# Mutating a nanobody against a charged helix-and-loop site on DinB

The target was the damage-inducible protein DinB from Rhodospirillales. The site, formed by helices and neighboring loops, mixed acidic side chains with an arginine, threonines and some nonpolar residues. A binder covering such a surface has to pack against it while compensating polar groups for the water they lose. All structures and binding outcomes here were computed, and none was measured.

Target sequence: MADLPYFRRLARYNRWANRRLYSACAELSPADWAAPRAGFFPSLQKTLNHILVGDRVWLSRFEQVELVHRRLDELPYPEFSALRPAREAEDERIVTYTETLDPDRLDSDLRYRNMAGEAQLTPLRWAIAHFFNHQAHHRGQAHAMLSGTRLTPPSLDMIMFLREELPAA

Starting nanobody (VHH): EVQLVESGGGLVQPGGSLRLSCAASGGTSGIVYMGWFRQAPGKEREFVAAINLNNGYTAYADSVKGRFTISADNSKNTAYLQMNSLKPEDTAVYYCAKFGATSGNDWGQGTLVTVSS

Co-folded model of the target and the binder:
């Protein structure tokens, strides 16, 4: 099975899902954006920042460039107006990564250091799978937090994205 | 901090060719890709082509595959987009970008490409 076309589709799905989630979040007051809420992270603000930080950390490992964040719990963009363009840029970076990835690399190991500084060796294919799974996991937490606001959470079901992307049978 | 200067846009007949250039200067640390995006009036900006500066691999939007070719000269910090067999639907403002590990994309000011009889 050719996993690279699958990862390319997941990159486009991630962009589509983030556009929908962030469009909904753009309707929130600053108070709702930062409000304490039940969840693994205590607010929409912190949850969405964590997804971006996690994406940047993993993508920097994949690209073999220096990490720009020191902790996974950093809050680089307290304001939504600054976070949204950074998310959009990262989504395009993710798409470009999967489009320019050498297919033969998928059978190789990724060498990196974890946040504790420990050397790791992980099959690249599974590190990329984890990367997309992590996005979906935390995006679901943010989506659930929208149920505590006045907004109706938008559908983020991948099947809706696929119906838009796949040709009619 | 990165300065991007596009050149090579203009008016061309259907079936014609143009070559876009993008020269980069300033801070280049953490940059992995150079590429082009385009935006037609009333549409969202869309990916066109990119080159991975570390491995030389290229990516193209399906709509331009076989017609456009991206290349880079790392010694000159310059990327090139050769656009052949141009169609009216290629009409757009073409933006050069450099992106990678740093926050946000660095965008050029854009260069207009018009494909029209």
């Amino acid at each position: 099975m050719a996993d690279l076309p699958y990862f390319r589709r997941l990159a486009r799905y991630n962009r589509w899902a983030n556009r929908r989630l962030y469009s909904a979040c753009a309707e929130l007051s600053p108070a709702d954006w930062a409000a304490p809420r039940a969840g693994f992270f205590p607010s929409l603000q912190k949850t969405l920042n964590h997804i971006l930080v996690g994406d940047r950390v993993w993508l920097s490992r994949f690209e073999q460039v220096e990490l720009v964040h020191r902790r996974l719990d950093e809050l680089p963009y307290p304001e939504f107006s600054a976070l949204r363009p950074a998310r959009e840029a990262e989504d395009e970076r993710i798409v470009t990564y999967t489009e320019t990835l050498d297919p033969d690399r998928l059978d190789s190991d990724l060498r990196y250091r974890n946040m504790a500084g420990e050397a790791q060796l992980t099959p690249l294919r599974w590190a990329i799978a984890h990367f997309f799974n992590h996005q979906a996991h935390h995006r679901g937490q943010a989506h659930a937090m929208l149920s505590g606001t006045r907004l109706t959470p938008p559908s983020l079901d991948m099947i809706m994205f696929l119906r838009e992307e796949l040709p009619a049978a | 901090e990165v300065q991007l200067v596009e050149s090579g846009g203009g008016l061309v007949q259907p079936g014609g060719s143009l070559r876009l250039s993008c020269a980069a200067s300033g801070g280049t640390s953490g940059i992995v890709y150079m590429g082009w995006f385009r935006q037609a009036p009333g549409k969202e900006r869309e990916f066109v082509a990119a080159i991975n500066l570390n491995n030389g691999y290229t990516a193209y939007a399906d709509s331009v595959k076989g017609r456009f070719t991206i290349s880079a000269d790392n010694s000159k910090n310059t990327a090139y987009l050769q656009m052949n067999s141009l169609k009216p639907e290629d009409t757009a403002v073409y933006y050069c970008a450099k992106f990678g590990a740093t926050s946000g994309n660095d965008w050029g000011q854009g260069t207009l490409v018009t494909v029209s009889s």

Numbering is sequential along each chain and follows no antibody scheme. Every mutation was made in the binder. Each candidate was built on and compared with the reference, meaning the best design so far, which at first was the starting nanobody.

## Y33Q+F99T

With Y33Q+F99T, predicted affinity was much lower. In the reference, Y33 in CDR1 hydrogen-bonded to target E63 and packed against target E63, T96 and Y97, while F99 in CDR3 lay against target R93 and T96. The candidate had no reliable pose. Replacing both rings with smaller polar groups probably removed too much packing surface, although neither loss was tested alone.

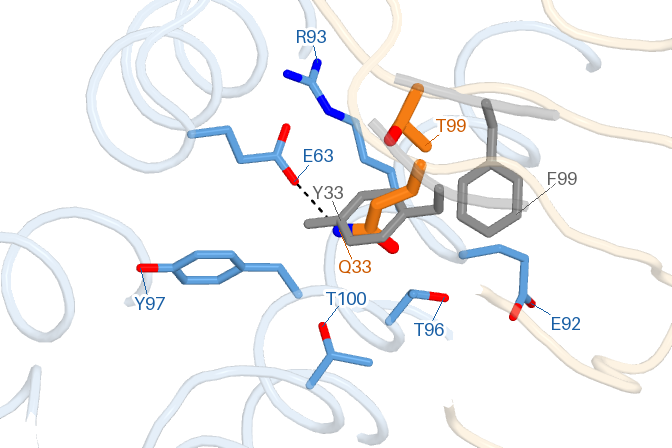
Y33Q+F99T near target E63, R93, T96 and Y97, with old side chains in gray, new ones in orange and target residues in blue. The close-ups each come from a single predicted structure, whose polar contacts are dashed; a bond that most other predictions lack is treated as absent in the text.

## A59Y+N105G

The A59Y+N105G candidate came out far behind in the prediction. Binder A59 in CDR2 had rested against target E99, whereas N105 in CDR3 had made no lasting contact. No convincing complex emerged. Tyrosine may have been too large for the alanine's place, and glycine may have loosened CDR3.

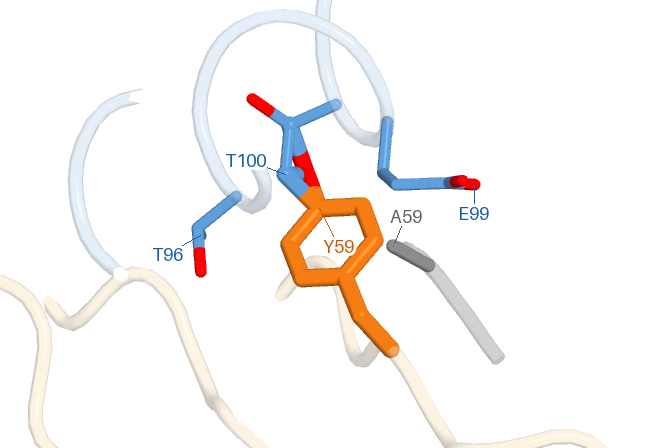
A59Y beside target T96, E99 and T100.

## G100R+S103R

G100R+S103R, both in CDR3, was computed to be strongly unfavorable. The backbone of binder G100 had hydrogen-bonded to target R93, and S103 had only grazed target R56 and Y77. The candidate could not be placed with confidence. Although the site was acidic overall, both new arginines were introduced near target arginines, so crowding and charge repulsion were plausible causes.

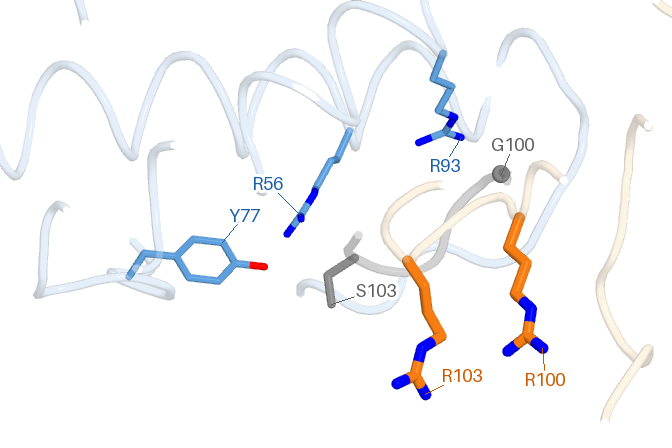
G100R+S103R with target R56, Y77 and R93.

## N52Y+F99I

N52Y+F99I was predicted to bind worse. Binder N52 in CDR2 had just brushed target T100, and F99 had covered target R93 and T96. Isoleucine kept position 99 nonpolar, but its branch next to the backbone may have fitted poorly there. With no dependable pose, this could not be separated from the bulk added at position 52.

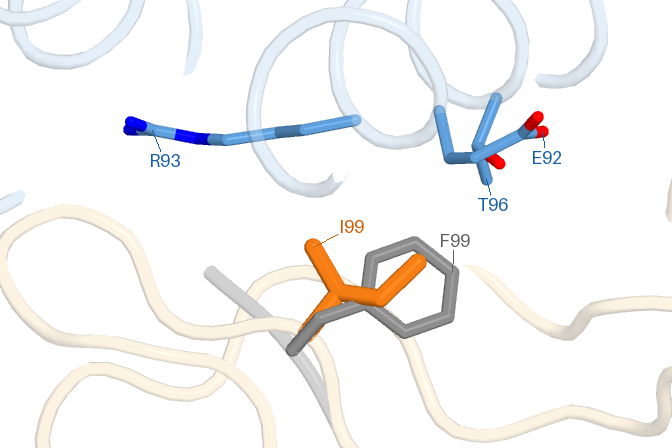
F99I laid onto the earlier design's pose, near target E92, R93 and T96.

## Y33W+A59V

For Y33W+A59V, predicted affinity fell sharply, and the complex was left uncertain. Tryptophan kept a ring at binder position 33 but lacked the hydroxyl that tyrosine could offer target E63. Valine added bulk where A59 already met target E99. Either enlargement could have disturbed a close fit.

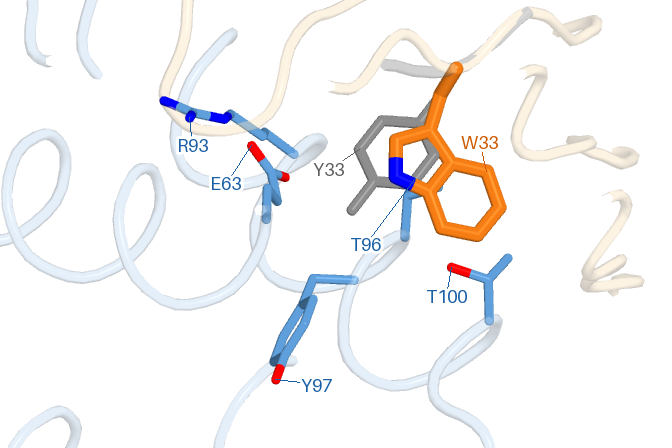
Y33W laid onto the earlier design's pose, among target E63, R93, T96, Y97 and T100.

## A50L+F99N

The prediction put A50L+F99N far behind the reference. Binder A50 in CDR2 had sat at the edge of contact with target T96 and T100. Leucine might have filled that gap or overfilled it, but no trustworthy pose was available to tell. Asparagine at position 99 also gave up the nonpolar surface that had met target R93 and T96.

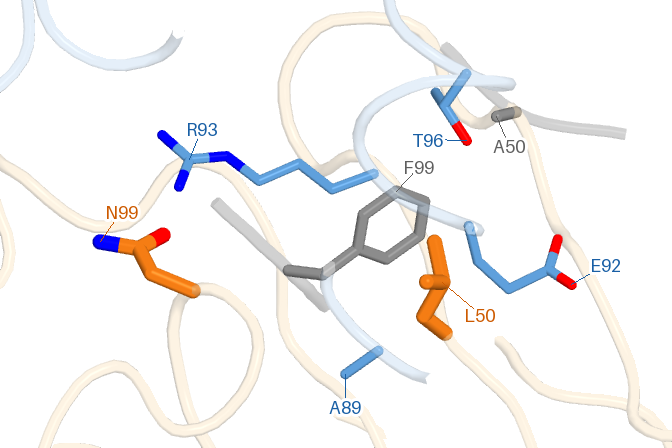
A50L+F99N with target A89, E92, R93 and T96.

## Y33K+Y57H

Y33K+Y57H was predicted to bind much worse and yielded no well-defined complex. Lysine could in principle have paired with target E63, but it lacked the broad ring that Y33 had set against target T96 and Y97. In CDR2, Y57 had packed on target T100 and D102 and hydrogen-bonded to the latter. The shorter histidine may not have reached as far.

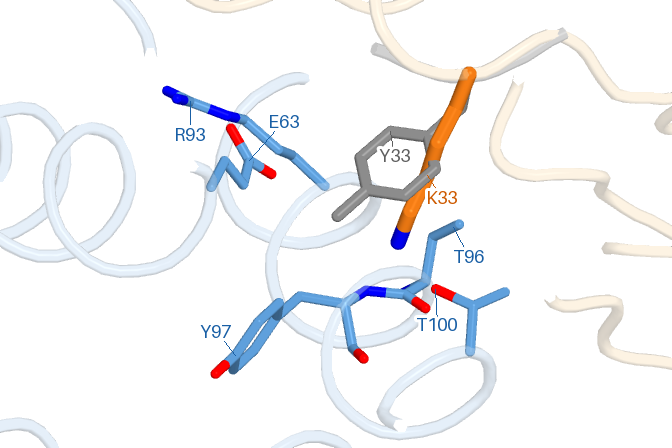
Y33K laid onto the earlier design's pose, near target E63, R93, T96, Y97 and T100.

## F99V+N105S

A large drop in predicted affinity followed F99V+N105S, and the pose was again unresolved. Binder N105 had held no stable contact, which made the loss of F99 the likelier cause. Valine, short and branched next to the backbone, probably could not extend across target R93 and T96.

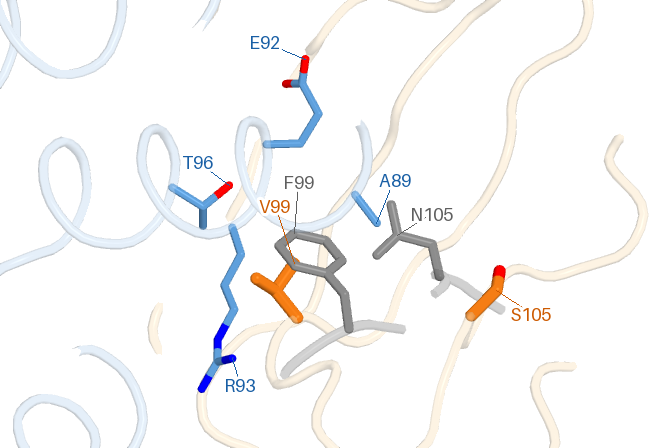
F99V+N105S near target A89, E92, R93 and T96.

## G100W+N105D

G100W+N105D was computed to be highly unfavorable, with no credible placement on the target. Tryptophan put the largest side chain where the binder's backbone had approached target R93 closely enough to hydrogen-bond. Aspartate added negative charge near an already acidic surface. Both were possible liabilities.

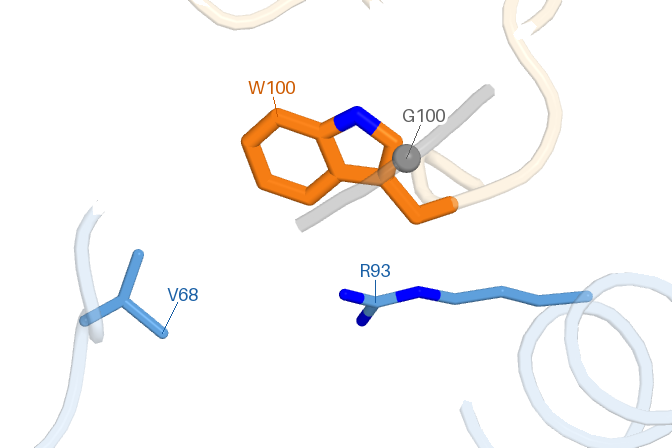
G100W beside target V68 and R93.

## N55R+G100N

The N55R+G100N candidate finished far behind in the prediction. Binder N55 in CDR2 had only lightly touched target T100, while G100 had supplied the backbone bond to target R93. No reliable pose remained. Even a modest side chain may have been too much at position 100, though the long, charged R55 could also have contributed.

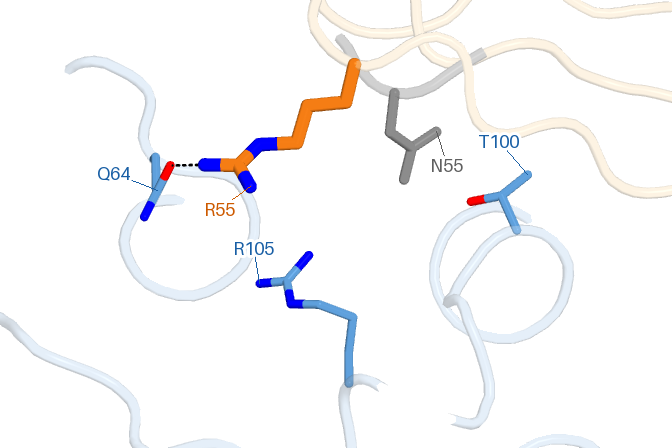
N55R with target Q64, T100 and R105.

## G100S+A101P

Predicted affinity was lower with G100S+A101P, and the binding geometry was uncertain. Binder A101 had skimmed target S60, V65, E66, V68 and R93. Proline removed a backbone NH and restricted the loop, while serine took away glycine's conformational freedom. Together they may have kept CDR3 from presenting its backbone to target R93.

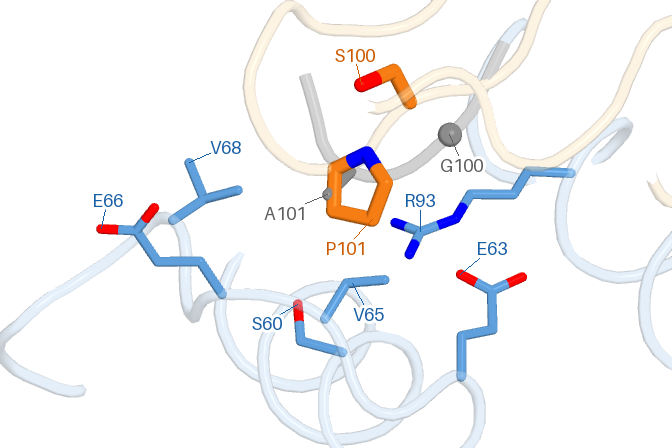
G100S+A101P among target S60, E63, V65, E66, V68 and R93.

## Y57R+N105W

Y57R+N105W was predicted to bind better and became the reference. Binder R57 kept the tyrosine's packing on target T100 and D102. It lost the hydrogen bond but placed a positive charge near that aspartate. W105, unlike the asparagine it replaced, engaged the target, packing on A89 and hydrogen-bonding to its backbone.

Elsewhere, binder V32 lost its packing on target E63, Y33 lost its packing on target Y97, and framework E44 lost a salt bridge to target R19. The new ring contact and better charge matching plausibly outweighed these losses, but their shares were unknown.

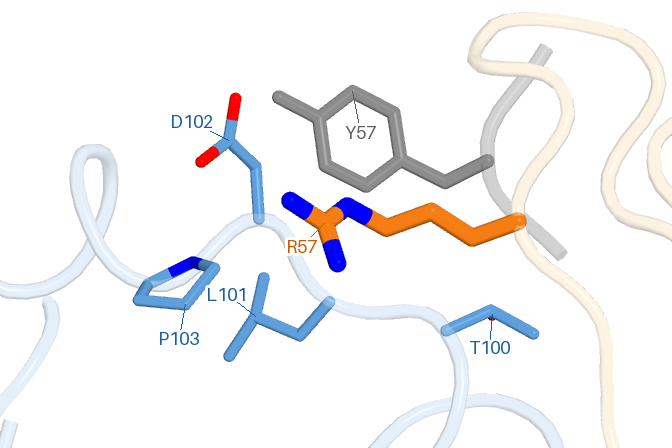
Y57R near target T100, L101, D102 and P103.

## V32S+A101R

V32S+A101R came out behind the new reference in the prediction. In CDR1, S32 grazed target E63 and V65 just as valine had. R101 lost the alanine's faint contacts with target E66 and V68 and found no steady partner, despite the nearby glutamate. These small contact changes did not clearly explain the decline.

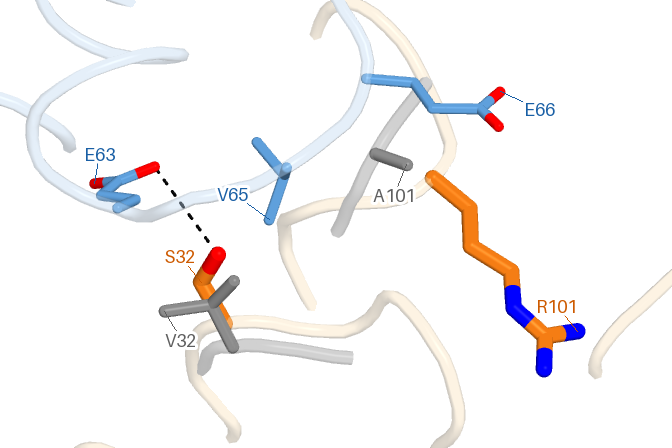
V32S+A101R with target E63, V65 and E66.

## N55Q+R57Y

N55Q+R57Y was computed to be unfavorable. In the reference, binder N55 hydrogen-bonded to the backbone of target T100. The longer glutamine lost that bond and only brushed target F62, Q64 and R105. The restored Y57 packed on target T100, D102 and R105 but carried no charge to complement the aspartate.

Binder V32 gained packing on target E63 and V65, and A59 on target T100, while framework F37 came off target E92 and N52 off target T100. The result suggested that the lost bond, charge or packing mattered more than the contacts gained.

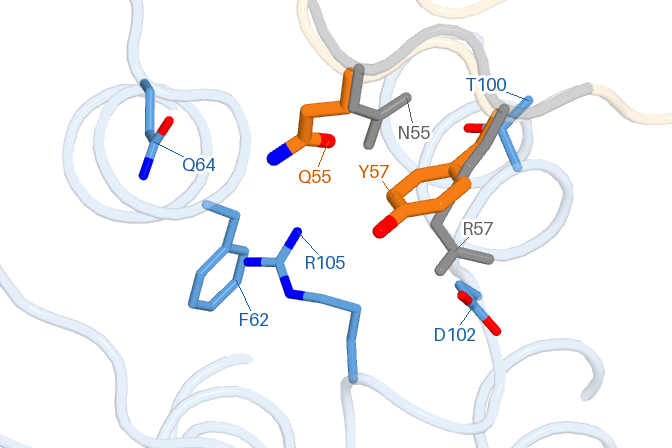
N55Q+R57Y with the old binder laid onto the new pose, near target F62, Q64, T100, D102 and R105.

## A101G+T102L

With A101G+T102L, predicted affinity was higher, and this candidate became the reference. Binder A101 had made only glancing contacts, but the G101 backbone hydrogen-bonded to target E63 and R93. L102 packed against target E66, where threonine had lacked a steady partner.

Glycine probably let CDR3 settle closer, and leucine could cover the glutamate's nonpolar stem, although neither was tested alone. Binder V32 also regained packing on target E63, as did F99 on target T96. W105 lost its hydrogen bond to target A89.

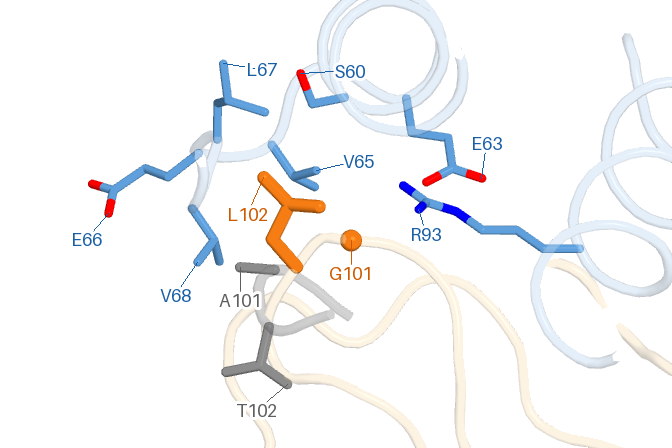
A101G+T102L among target E63, V65, E66, V68 and R93.

## N52R+F99L

N52R+F99L left predicted affinity about the same, so the reference was kept. Binder R52 still packed on target T100 but lost the asparagine's hydrogen bond to it. L99 held on to target R93 and gave up target T96. Binder F47 gained packing on target E92 and A59 on target T96, while V32 came off target E63.

These shifts may have cancelled out. In this background, position 99 did not require an aromatic ring, perhaps because leucine retained enough nonpolar reach.

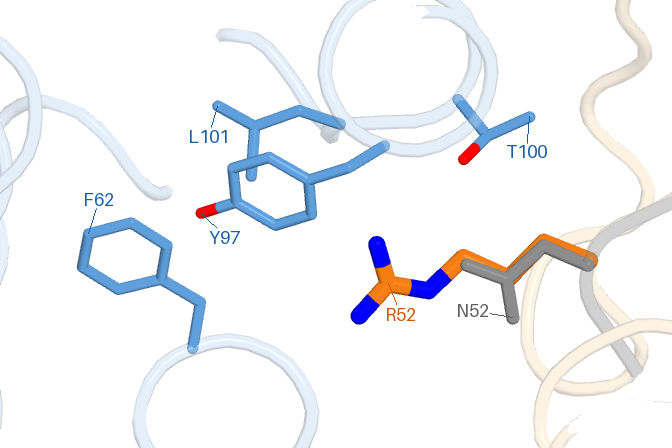
N52R near target F62, Y97, T100 and L101.

## The final design

The best design carried Y57R+A101G+T102L+N105W and was predicted to bind far better than the starting nanobody. Its modelled interface was moderately confident, and in it binder R57 formed a salt bridge with target D102.

Final sequence: EVQLVESGGGLVQPGGSLRLSCAASGGTSGIVYMGWFRQAPGKEREFVAAINLNNGRTAYADSVKGRFTISADNSKNTAYLQMNSLKPEDTAVYYCAKFGGLSGWDWGQGTLVTVSS

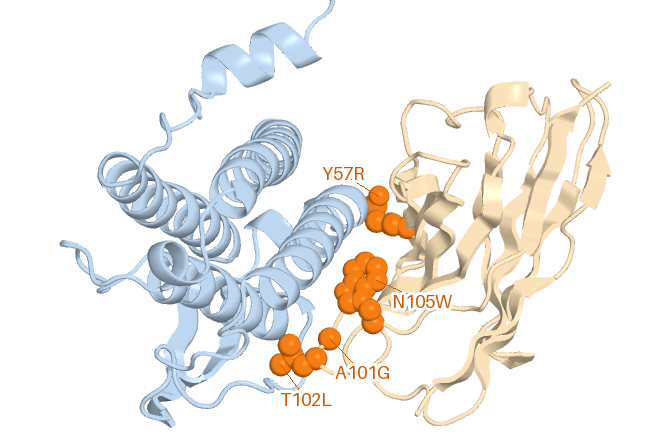
The whole final complex, with the target in pale blue, the binder in pale orange and side chains that differ from the start as orange spheres.

## What this target wants from a binder

Because mutations came in pairs, the preferences at single positions were inferences. At the center, the predictions favored binder Y33, which combined a hydrogen bond to target E63 with packing on target T96 and Y97. Beside it they favored a long nonpolar side chain at position 99 against target R93: phenylalanine, with leucine tolerated in one pairing.

In CDR2, the predictions favored short amides at positions 52 and 55 bonding to target T100, arginine at 57 facing target D102, and a small A59 against target E99. In CDR3, they favored glycines at 100 and 101, allowing the backbone to approach target E63 and R93. Nonpolar packing completed the interface, with binder V32 on target E63, F37 on E92, L102 on E66 and W105 on A89.

The predictions argued against replacing binder Y33 or G100, enlarging A59, putting proline or arginine at 101, and using polar or beta-branched residues at 99. They also did not favor adding positive charge indiscriminately to match this acidic site. Of the basic residues tried, only R57, with an acidic partner within reach, was part of a predicted gain.